# Design review: a minibinder against a Chitinophaga Immunity protein 30 domain-containing protein

The binder covered a largely helical surface on an Immunity protein 30 domain-containing protein from Chitinophaga, where aliphatic and aromatic side chains lay among charged ones.

Target sequence, possibly one domain of the protein: MKLKTDALHSLKDKLLNWQQLSEQELETYIREFEKIPRAEVSTFYTPVLSDNELGAILVAIGIQFPDNVKLQINVVSALGNMVWRYGLTPTDAMFDYLVAASGNRKVNFYVALHIRVFPQYQTWAKRWEYLLSVPDIAPRKKAIVVFYDTVKQQLEKNDPMTLEVKLVIIKKIQAMLNEEDLHPYLKDEYLATLSAIVEQ

Starting binder, with three helices and 79 residues: MSLLEQYNKEIKKMEEVIEDILENSKNSKDKKKVQDRIDFIKLHFYLRLDEILMEMKKKGELNKVPPEYRKLVFKFYKF

Here is the predicted structure of the unmutated complex.
Amino acid sequence: MKLKTDALHSLKDKLLNWQQLSEQELETYIREFEKIPRAEVSTFYTPVLSDNELGAILVAIGIQFPDNVKLQINVVSALGNMVWRYGLTPTDAMFDYLVAASGNRKVNFYVALHIRVFPQYQTWAKRWEYLLSVPDIAPRKKAIVVFYDTVKQQLEKNDPMTLEVKLVIIKKIQAMLNEEDLHPYLKDEYLATLSAIVEQ
Amino acid sequence: MSLLEQYNKEIKKMEEVIEDILENSKNSKDKKKVQDRIDFIKLHFYLRLDEILMEMKKKGELNKVPPEYRKLVFKFYKF
């Protein structure tokens, strides 16, 4: 634990000096950094993983290298897990970066997974338009689960749906119900969610 | 129901569903298809389990789940 904490502080120190690092060095350090908020939950990491100076630097690096897919994925994942698991203060700059990153087809699945932990998502005018597009994101089997979970999340928050949005969601869940090898447990879950949408 | 009870209930249900898939697919020649079904189930449960664990962390209860079990949830899900 102590040695992993020391490695995390070393990675932070390198990232704080990011402008002196090559793109390849940044890609490597961000890949190693991203593993930590994803893989573990430890209060020893909180001073680094909740640090908004570091969060802002991750955003700056992500903005600088928009075509580096690996770096983009790891910045998106790191920010999402730092907010969700470590209480990093979610900023508009972080959210705007994730929205921009969703424009890259190879990054977008990770945006779909992480963007919904930001409170800015709840007031984002395009949140339903974006959510309806998620089942078409590769890899589709995983994206469908993220779509479904996010629909449930918004229902629990009483987030209003227009009739048009409601009808498309119903159609997509009906398609999920018609999948050949759907386990009965999930069938029951999907039917309950469908009923909740109808009754909203 | 306590958060720990909710966590254990979800783990047990996930294991039951996976065991049911494995039993009903014993004679399947398409092992990739069976694994894809299991991964689909795991992803549904992983998102729920992660949420329960974070609620437990918020309430100072995360230490009630042994570290290896917490890592198990995170280890089953890959981006």

Binder helix 1 lay against target His183 and Tyr185, helix 2 ran from target Asp181 past Leu186 and Val145 to Trp84 and Arg85, and helix 3 reached target Val41 and Leu113. All structures and mutation effects came from computational prediction, not experiment. Each mutant was built on and compared with the template, the best design up to that point.

## Mutant 1

p.Tyr46Glu + p.Arg48Asn + p.Lys57Met + p.Lys78Gln was predicted to be neutral, leaving the template unchanged. Binder position 48 gave up its salt bridge to target Glu189 and hydrogen bond to Tyr185, but no longer placed a positive charge beside Lys152. Binder Met57 exchanged a hydrogen bond to the target Arg85 backbone for packing against Thr43 and Tyr86. Gains and losses may have cancelled.

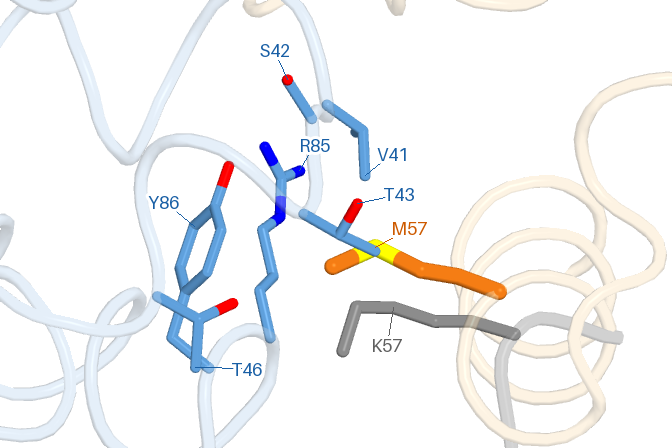
p.Lys57Met near target Val41, Thr43, Arg85 and Tyr86, with the old side chain gray, the new one orange and target residues blue. The close-ups each come from a single predicted structure, whose polar contacts are dashed; the description keeps to bonds found in a majority of the models.

## Mutant 2

p.Lys13Arg + p.Pro67Lys + p.Lys78Asp + p.Phe79His outperformed the template in silico and replaced it. Binder Asp78, succeeding an unengaged lysine, formed a salt bridge with target Arg38. Binder His79 left the phenylalanine's site on target Phe109 and Leu113 and hydrogen-bonded to Glu34 and Asn74. The other two mutations changed no partners, so the tail's polar pairing was the likeliest cause, although no mutation was isolated.

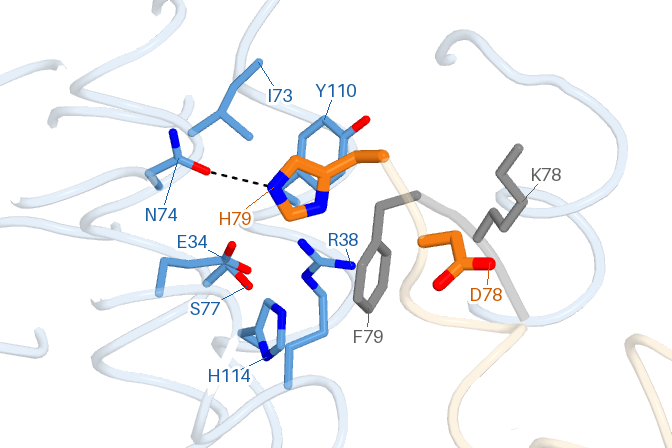
p.Lys78Asp + p.Phe79His near target Glu34, Arg38, Asn74 and Tyr110.

## Mutant 3

With p.Leu43Gly + p.Glu51Arg + p.Lys75Ser, the modelled interaction became much weaker. Glycine removed most of the leucine's packing against target Lys141, Lys142 and Val145. Binder Arg51 turned a like-charge approach to target Asp149 into a salt bridge, though it sat near Arg116. Binder Lys75 had only grazed the target. These mixed changes did not explain so large a drop.

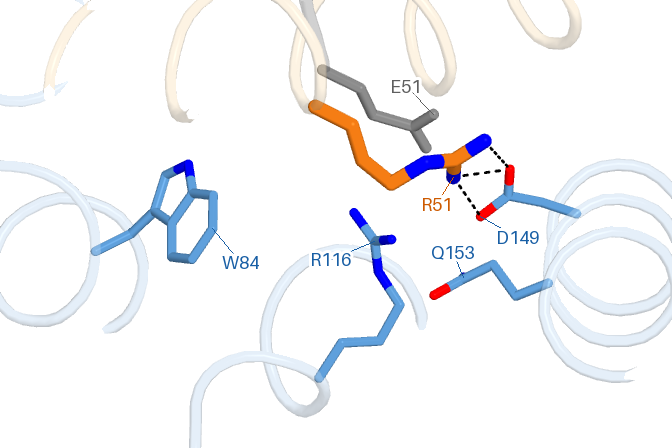
p.Glu51Arg near target Trp84, Arg116, Asp149 and Gln153.

## Mutant 4

p.Leu43Val + p.Glu51Asn + p.Leu62Val came out behind in the prediction. The shorter side chains lost target Lys141, Trp84 and Val41, respectively, and binder Phe76 came away from target Val145 and Val146. Thinner packing across several sites was a plausible cause.

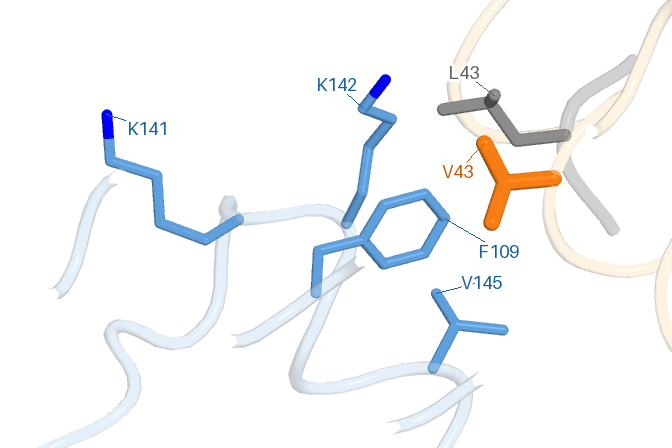
p.Leu43Val beside target Lys141, Lys142 and Val145.

## Mutant 5

p.Asp20Ser + p.Ile41Ala + p.Phe76Tyr + p.His79Val was predicted to be strongly deleterious. Binder Phe76 had nestled among target Leu113, Lys142, Val145 and Val146, whereas tyrosine found no lasting contact, perhaps because its hydroxyl suited that mostly nonpolar patch poorly. The other mutations removed packing against target Leu186 and hydrogen bonds to His183, Glu34 and Asn74.

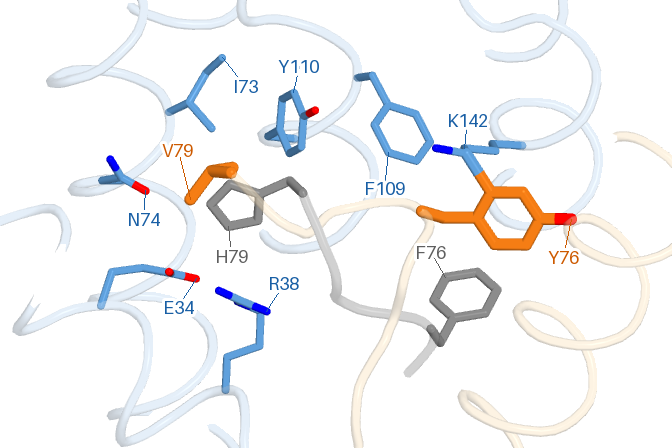
p.Phe76Tyr + p.His79Val with target Glu34, Asn74, Tyr110 and Lys142.

## Mutant 6

p.Arg37Val + p.Phe40Met + p.Phe45Leu + p.Asp50Ser underperformed by a wide margin in silico. Valine could not reproduce the arginine's hydrogen bond to the target Asp181 backbone, and methionine kept only part of binder Phe40's packing. Binder Ser50 bonded to target Arg116 instead of Trp84 and Arg85. The binder shifted, possibly because both ends of helix 2 had loosened.

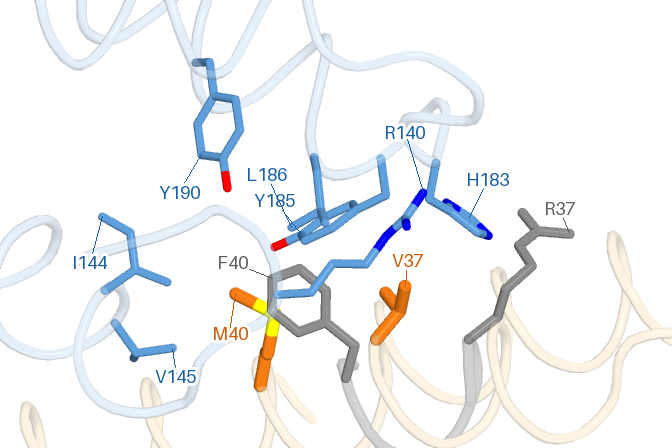
p.Arg37Val + p.Phe40Met near target Ile144, Val145, His183 and Leu186.

## Mutant 7

p.Asp20Thr + p.Phe45Val + p.Lys57Tyr fell far behind in the prediction. The original residues had hydrogen-bonded to target His183, rested against Tyr185 and bonded to the Arg85 backbone, respectively. The mutant could not be placed reliably, so its contacts offered no explanation.

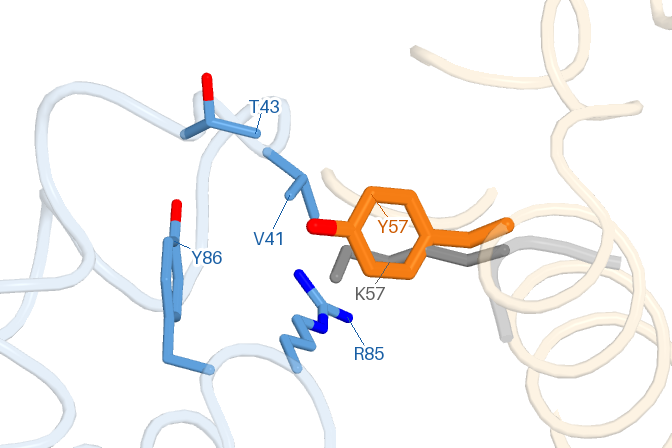
p.Lys57Tyr with target Val41, Thr43, Arg85 and Tyr86.

## Mutant 8

p.Ile41Tyr + p.His44Asn + p.Tyr77Gly greatly weakened the modelled interaction. Binder Asn44 lacked the histidine's contact with target Tyr148 and hydrogen bond to Tyr190, while glycine removed a ring that had lain against target Arg38, Leu113 and His114. A new hydrogen bond from binder Tyr41 to the target His183 backbone apparently could not compensate.

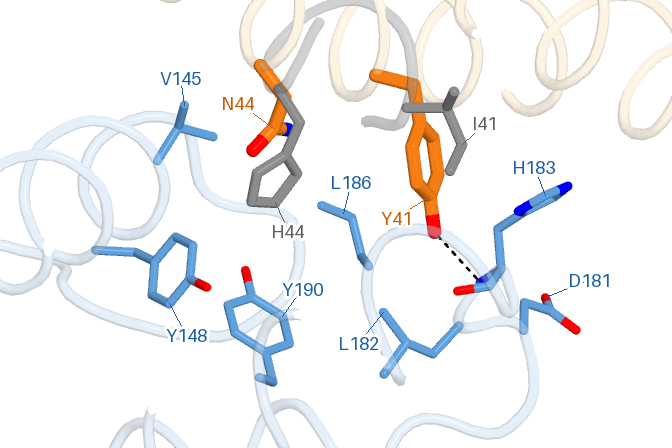
p.Ile41Tyr + p.His44Asn near target Tyr148, His183, Leu186 and Tyr190.

## Mutant 9

p.Lys33Thr + p.Leu43Glu + p.Phe45Ile was predicted to be highly deleterious. No dependable placement emerged, leaving the cause uncertain. Binder Lys33 had paired with target Glu180 and Asp181, which uncharged threonine could not do, and a carboxylate may have been costly where leucine had covered target Val145.

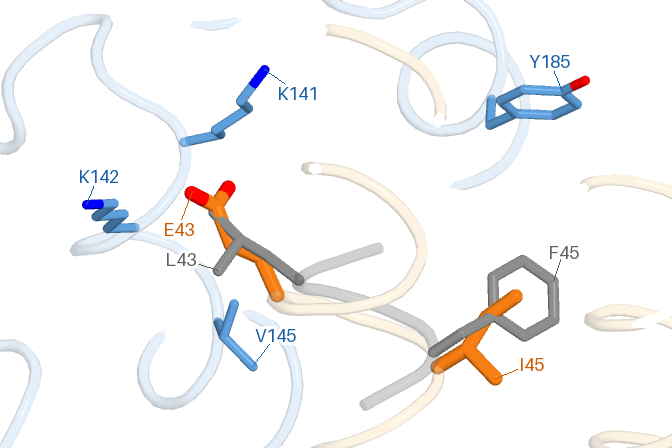
p.Leu43Glu + p.Phe45Ile with target Lys141, Lys142, Val145 and Tyr185.

## Mutant 10

p.Phe45Tyr + p.Asp50Glu + p.Phe76Asp underperformed severely in silico. The binder moved, and its Asp76 made none of the phenylalanine's nonpolar contacts. Binder Glu50 kept its charge yet lost target Trp84 and Arg85, suggesting that length mattered there, although the movement could also have been responsible.

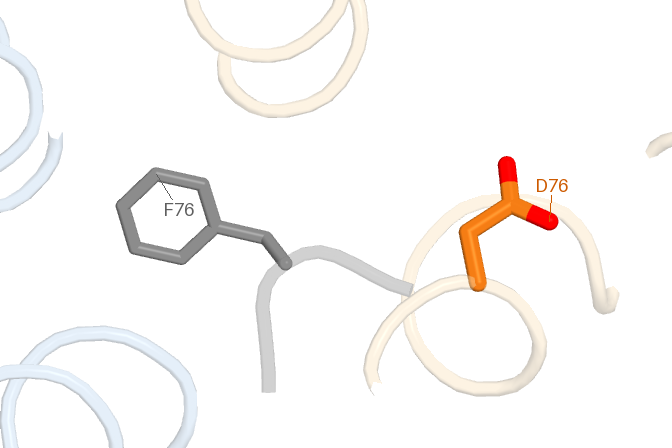
p.Phe76Asp, with the old binder overlaid on the new pose and no target residue near enough to draw.

## Mutant 11

The prediction put p.Arg37Val + p.Leu47Phe + p.Phe74Ser + p.Asp78Glu far behind the template. Binder Phe47 added contacts with target Leu113, Arg116 and Val145, but losses elsewhere probably outweighed them. Serine abandoned the phenylalanine's site around target Val41 and Arg85, and both the hydrogen bond to target Asp181 and the salt bridge to target Arg38 disappeared.

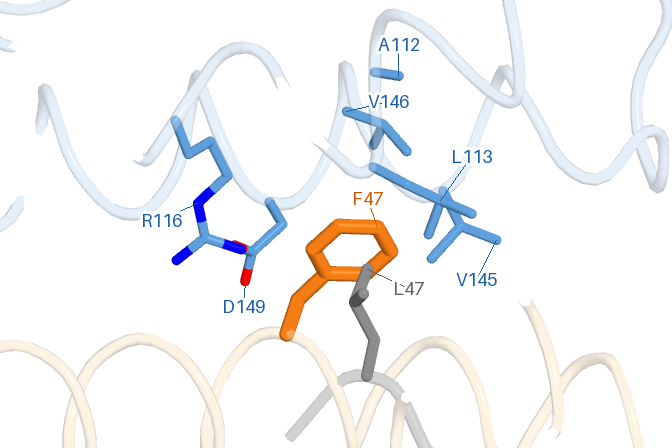
p.Leu47Phe among target Leu113, Arg116, Val145, Val146 and Asp149.

## Mutant 12

With p.Leu43Gly + p.Glu51Arg + p.Lys57Asn, the modelled interaction got stronger, and this mutant became the template. Binder Arg51 paired with target Asp149 while staying against Trp84, and binder Asn57 preserved the hydrogen bond to the target Arg85 backbone. Replacing repulsion with attraction plausibly helped.

Mutant 3 had shared the first two mutations, so losing the leucine could not alone explain that result. The difference lay in keeping binder Lys75, introducing Asn57, or both.

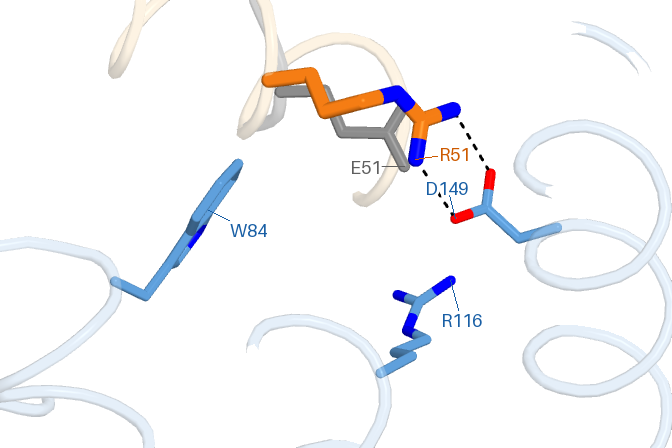
p.Glu51Arg beside target Trp84, Arg116 and Asp149.

## Mutant 13

p.Arg37Gln + p.Phe74Lys + p.Phe76Leu was predicted to be markedly deleterious. Glutamine retained the hydrogen bond to target Asp181, which pointed toward the two lost rings. Binder Lys74 held neither target Val41 nor Arg85, and binder Leu76 kept only target Leu113, suggesting that hydrophobicity without the ring's shape was insufficient.

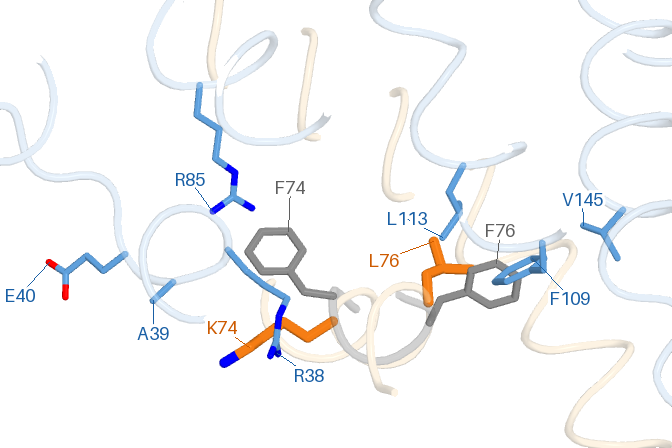
p.Phe74Lys + p.Phe76Leu with target Glu40, Arg85, Leu113 and Val145.

## Mutant 14

p.Arg37Gln + p.Arg48Trp + p.Leu62Ile + p.Asp78Gly substantially underperformed in silico. Glutamine again kept its hydrogen bond, but tryptophan lost target Tyr185 and Glu189, and isoleucine lost target Val41. Glycine removed the salt bridge to target Arg38, perhaps a more costly loss, since binder Arg48 had been replaceable in mutant 1.

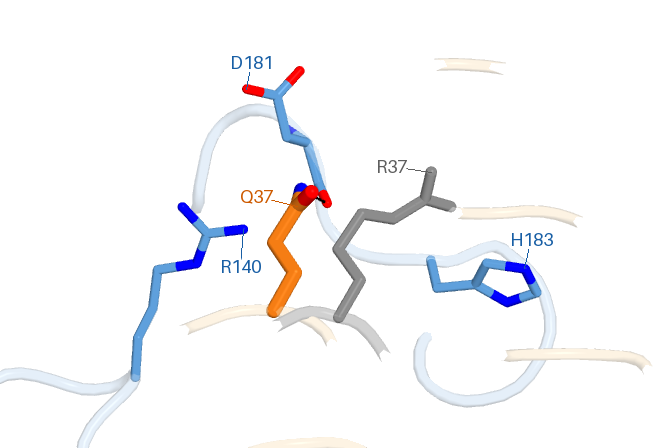
p.Arg37Gln near target Arg140, Asp181 and His183.

## Mutant 15

After p.Lys33Tyr + p.Arg37Gln + p.Arg48Phe + p.Phe74Thr, the modelled interaction was far weaker. Salt bridges to target Glu180, Asp181 and Glu189 vanished, although tyrosine hydrogen-bonded to Asp181. Binder Thr74 only brushed target Arg38 and Ala39, consistent with a need for a large nonpolar side chain at that position.

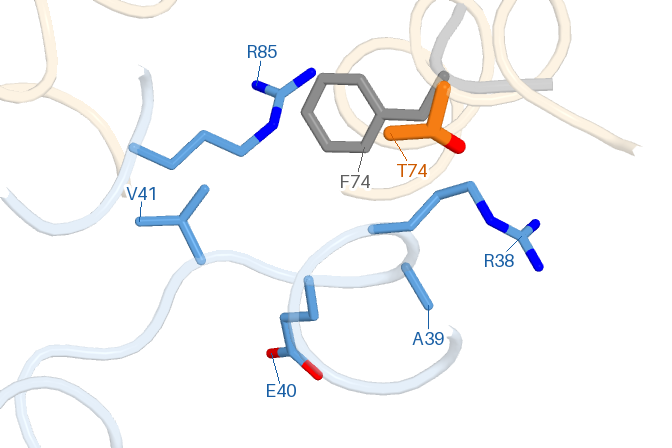
p.Phe74Thr near target Arg38, Ala39, Val41 and Arg85.

## Mutant 16

p.Ser2Thr + p.Asn24Lys + p.Phe45Ser + p.Arg48Lys came out level in the prediction and was not carried forward. The first two positions lay off the interface. The others relinquished target Tyr185 and the Glu189 salt bridge, perhaps offset by new hydrogen bonds from binder Arg13 and Arg51 to target Tyr185 and Gln153. Losing binder Phe45 was therefore unlikely to explain the earlier large drops by itself.

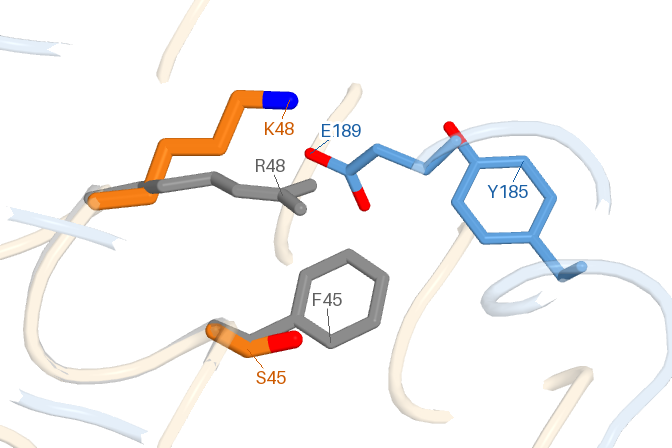
p.Phe45Ser + p.Arg48Lys beside target Tyr185 and Glu189.

## Mutant 17

p.Lys33Tyr + p.Gly43Ile + p.Asp78Glu underperformed the template in silico. Isoleucine restored packing against target Lys142 and Val145, but binder Phe76 lost contacts with those residues, possibly through crowding. Salt bridges to target Glu180, Asp181 and Arg38 also went; as in mutant 11, glutamate did not reproduce the aspartate's pairing.

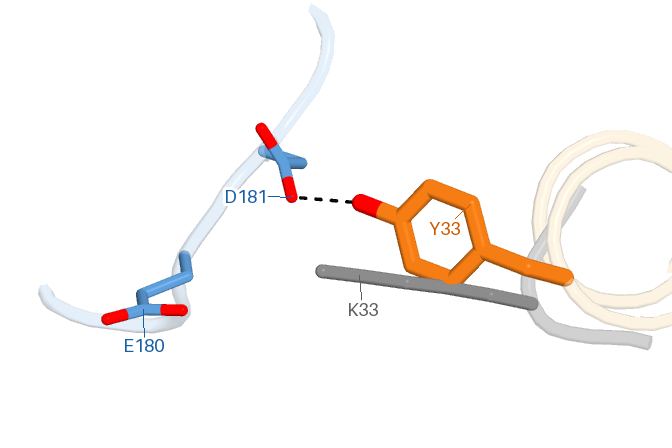
p.Lys33Tyr beside target Glu180 and Asp181.

## The final design

Mutant 12 was the best overall, far ahead of the starting binder in the prediction and with a confidently modelled interface. It carried p.Lys13Arg + p.Leu43Gly + p.Glu51Arg + p.Lys57Asn + p.Pro67Lys + p.Lys78Asp + p.Phe79His.

Final sequence: MSLLEQYNKEIKRMEEVIEDILENSKNSKDKKKVQDRIDFIKGHFYLRLDRILMEMNKKGELNKVPKEYRKLVFKFYDH

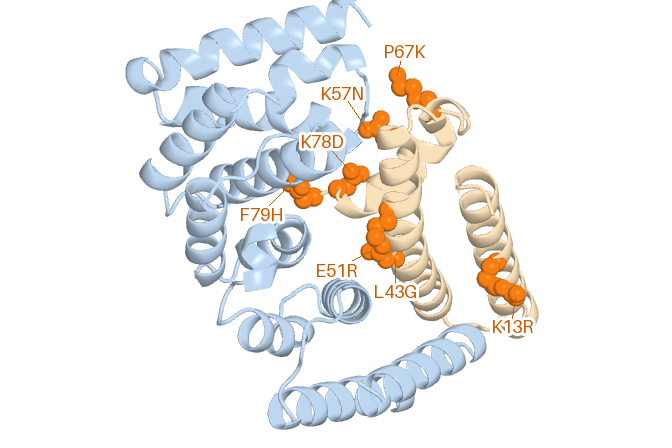
The final complex, with the target pale blue, the binder pale orange and side chains that differ from the start as orange spheres.

## What this target wants from a binder

Because mutations came in groups, preferences at single positions remained inferences. The predictions favored rings on the target's nonpolar patches: binder Phe40 and Phe76 around target Val145, binder Phe74 on target Val41, binder Tyr77 on target Leu113, and binder His44 against target Tyr148 and Tyr190.

Around these, they favored matched polar partners: binder Lys33 and Arg37 by target Glu180 and Asp181, binder Arg51 opposite target Asp149, and binder His79 bonded to target Asn74. Short acidic side chains, binder Asp50 and Asp78, suited target Arg85 and Arg38, respectively.

The predictions tolerated binder Gly43, Ser45, and Asn48 or Lys48 in some combinations. They disfavored every combination that replaced binder Phe74 or Phe76, removed the charge of Lys33, put an aromatic residue at position 48, or lengthened Asp50 or Asp78 to glutamate.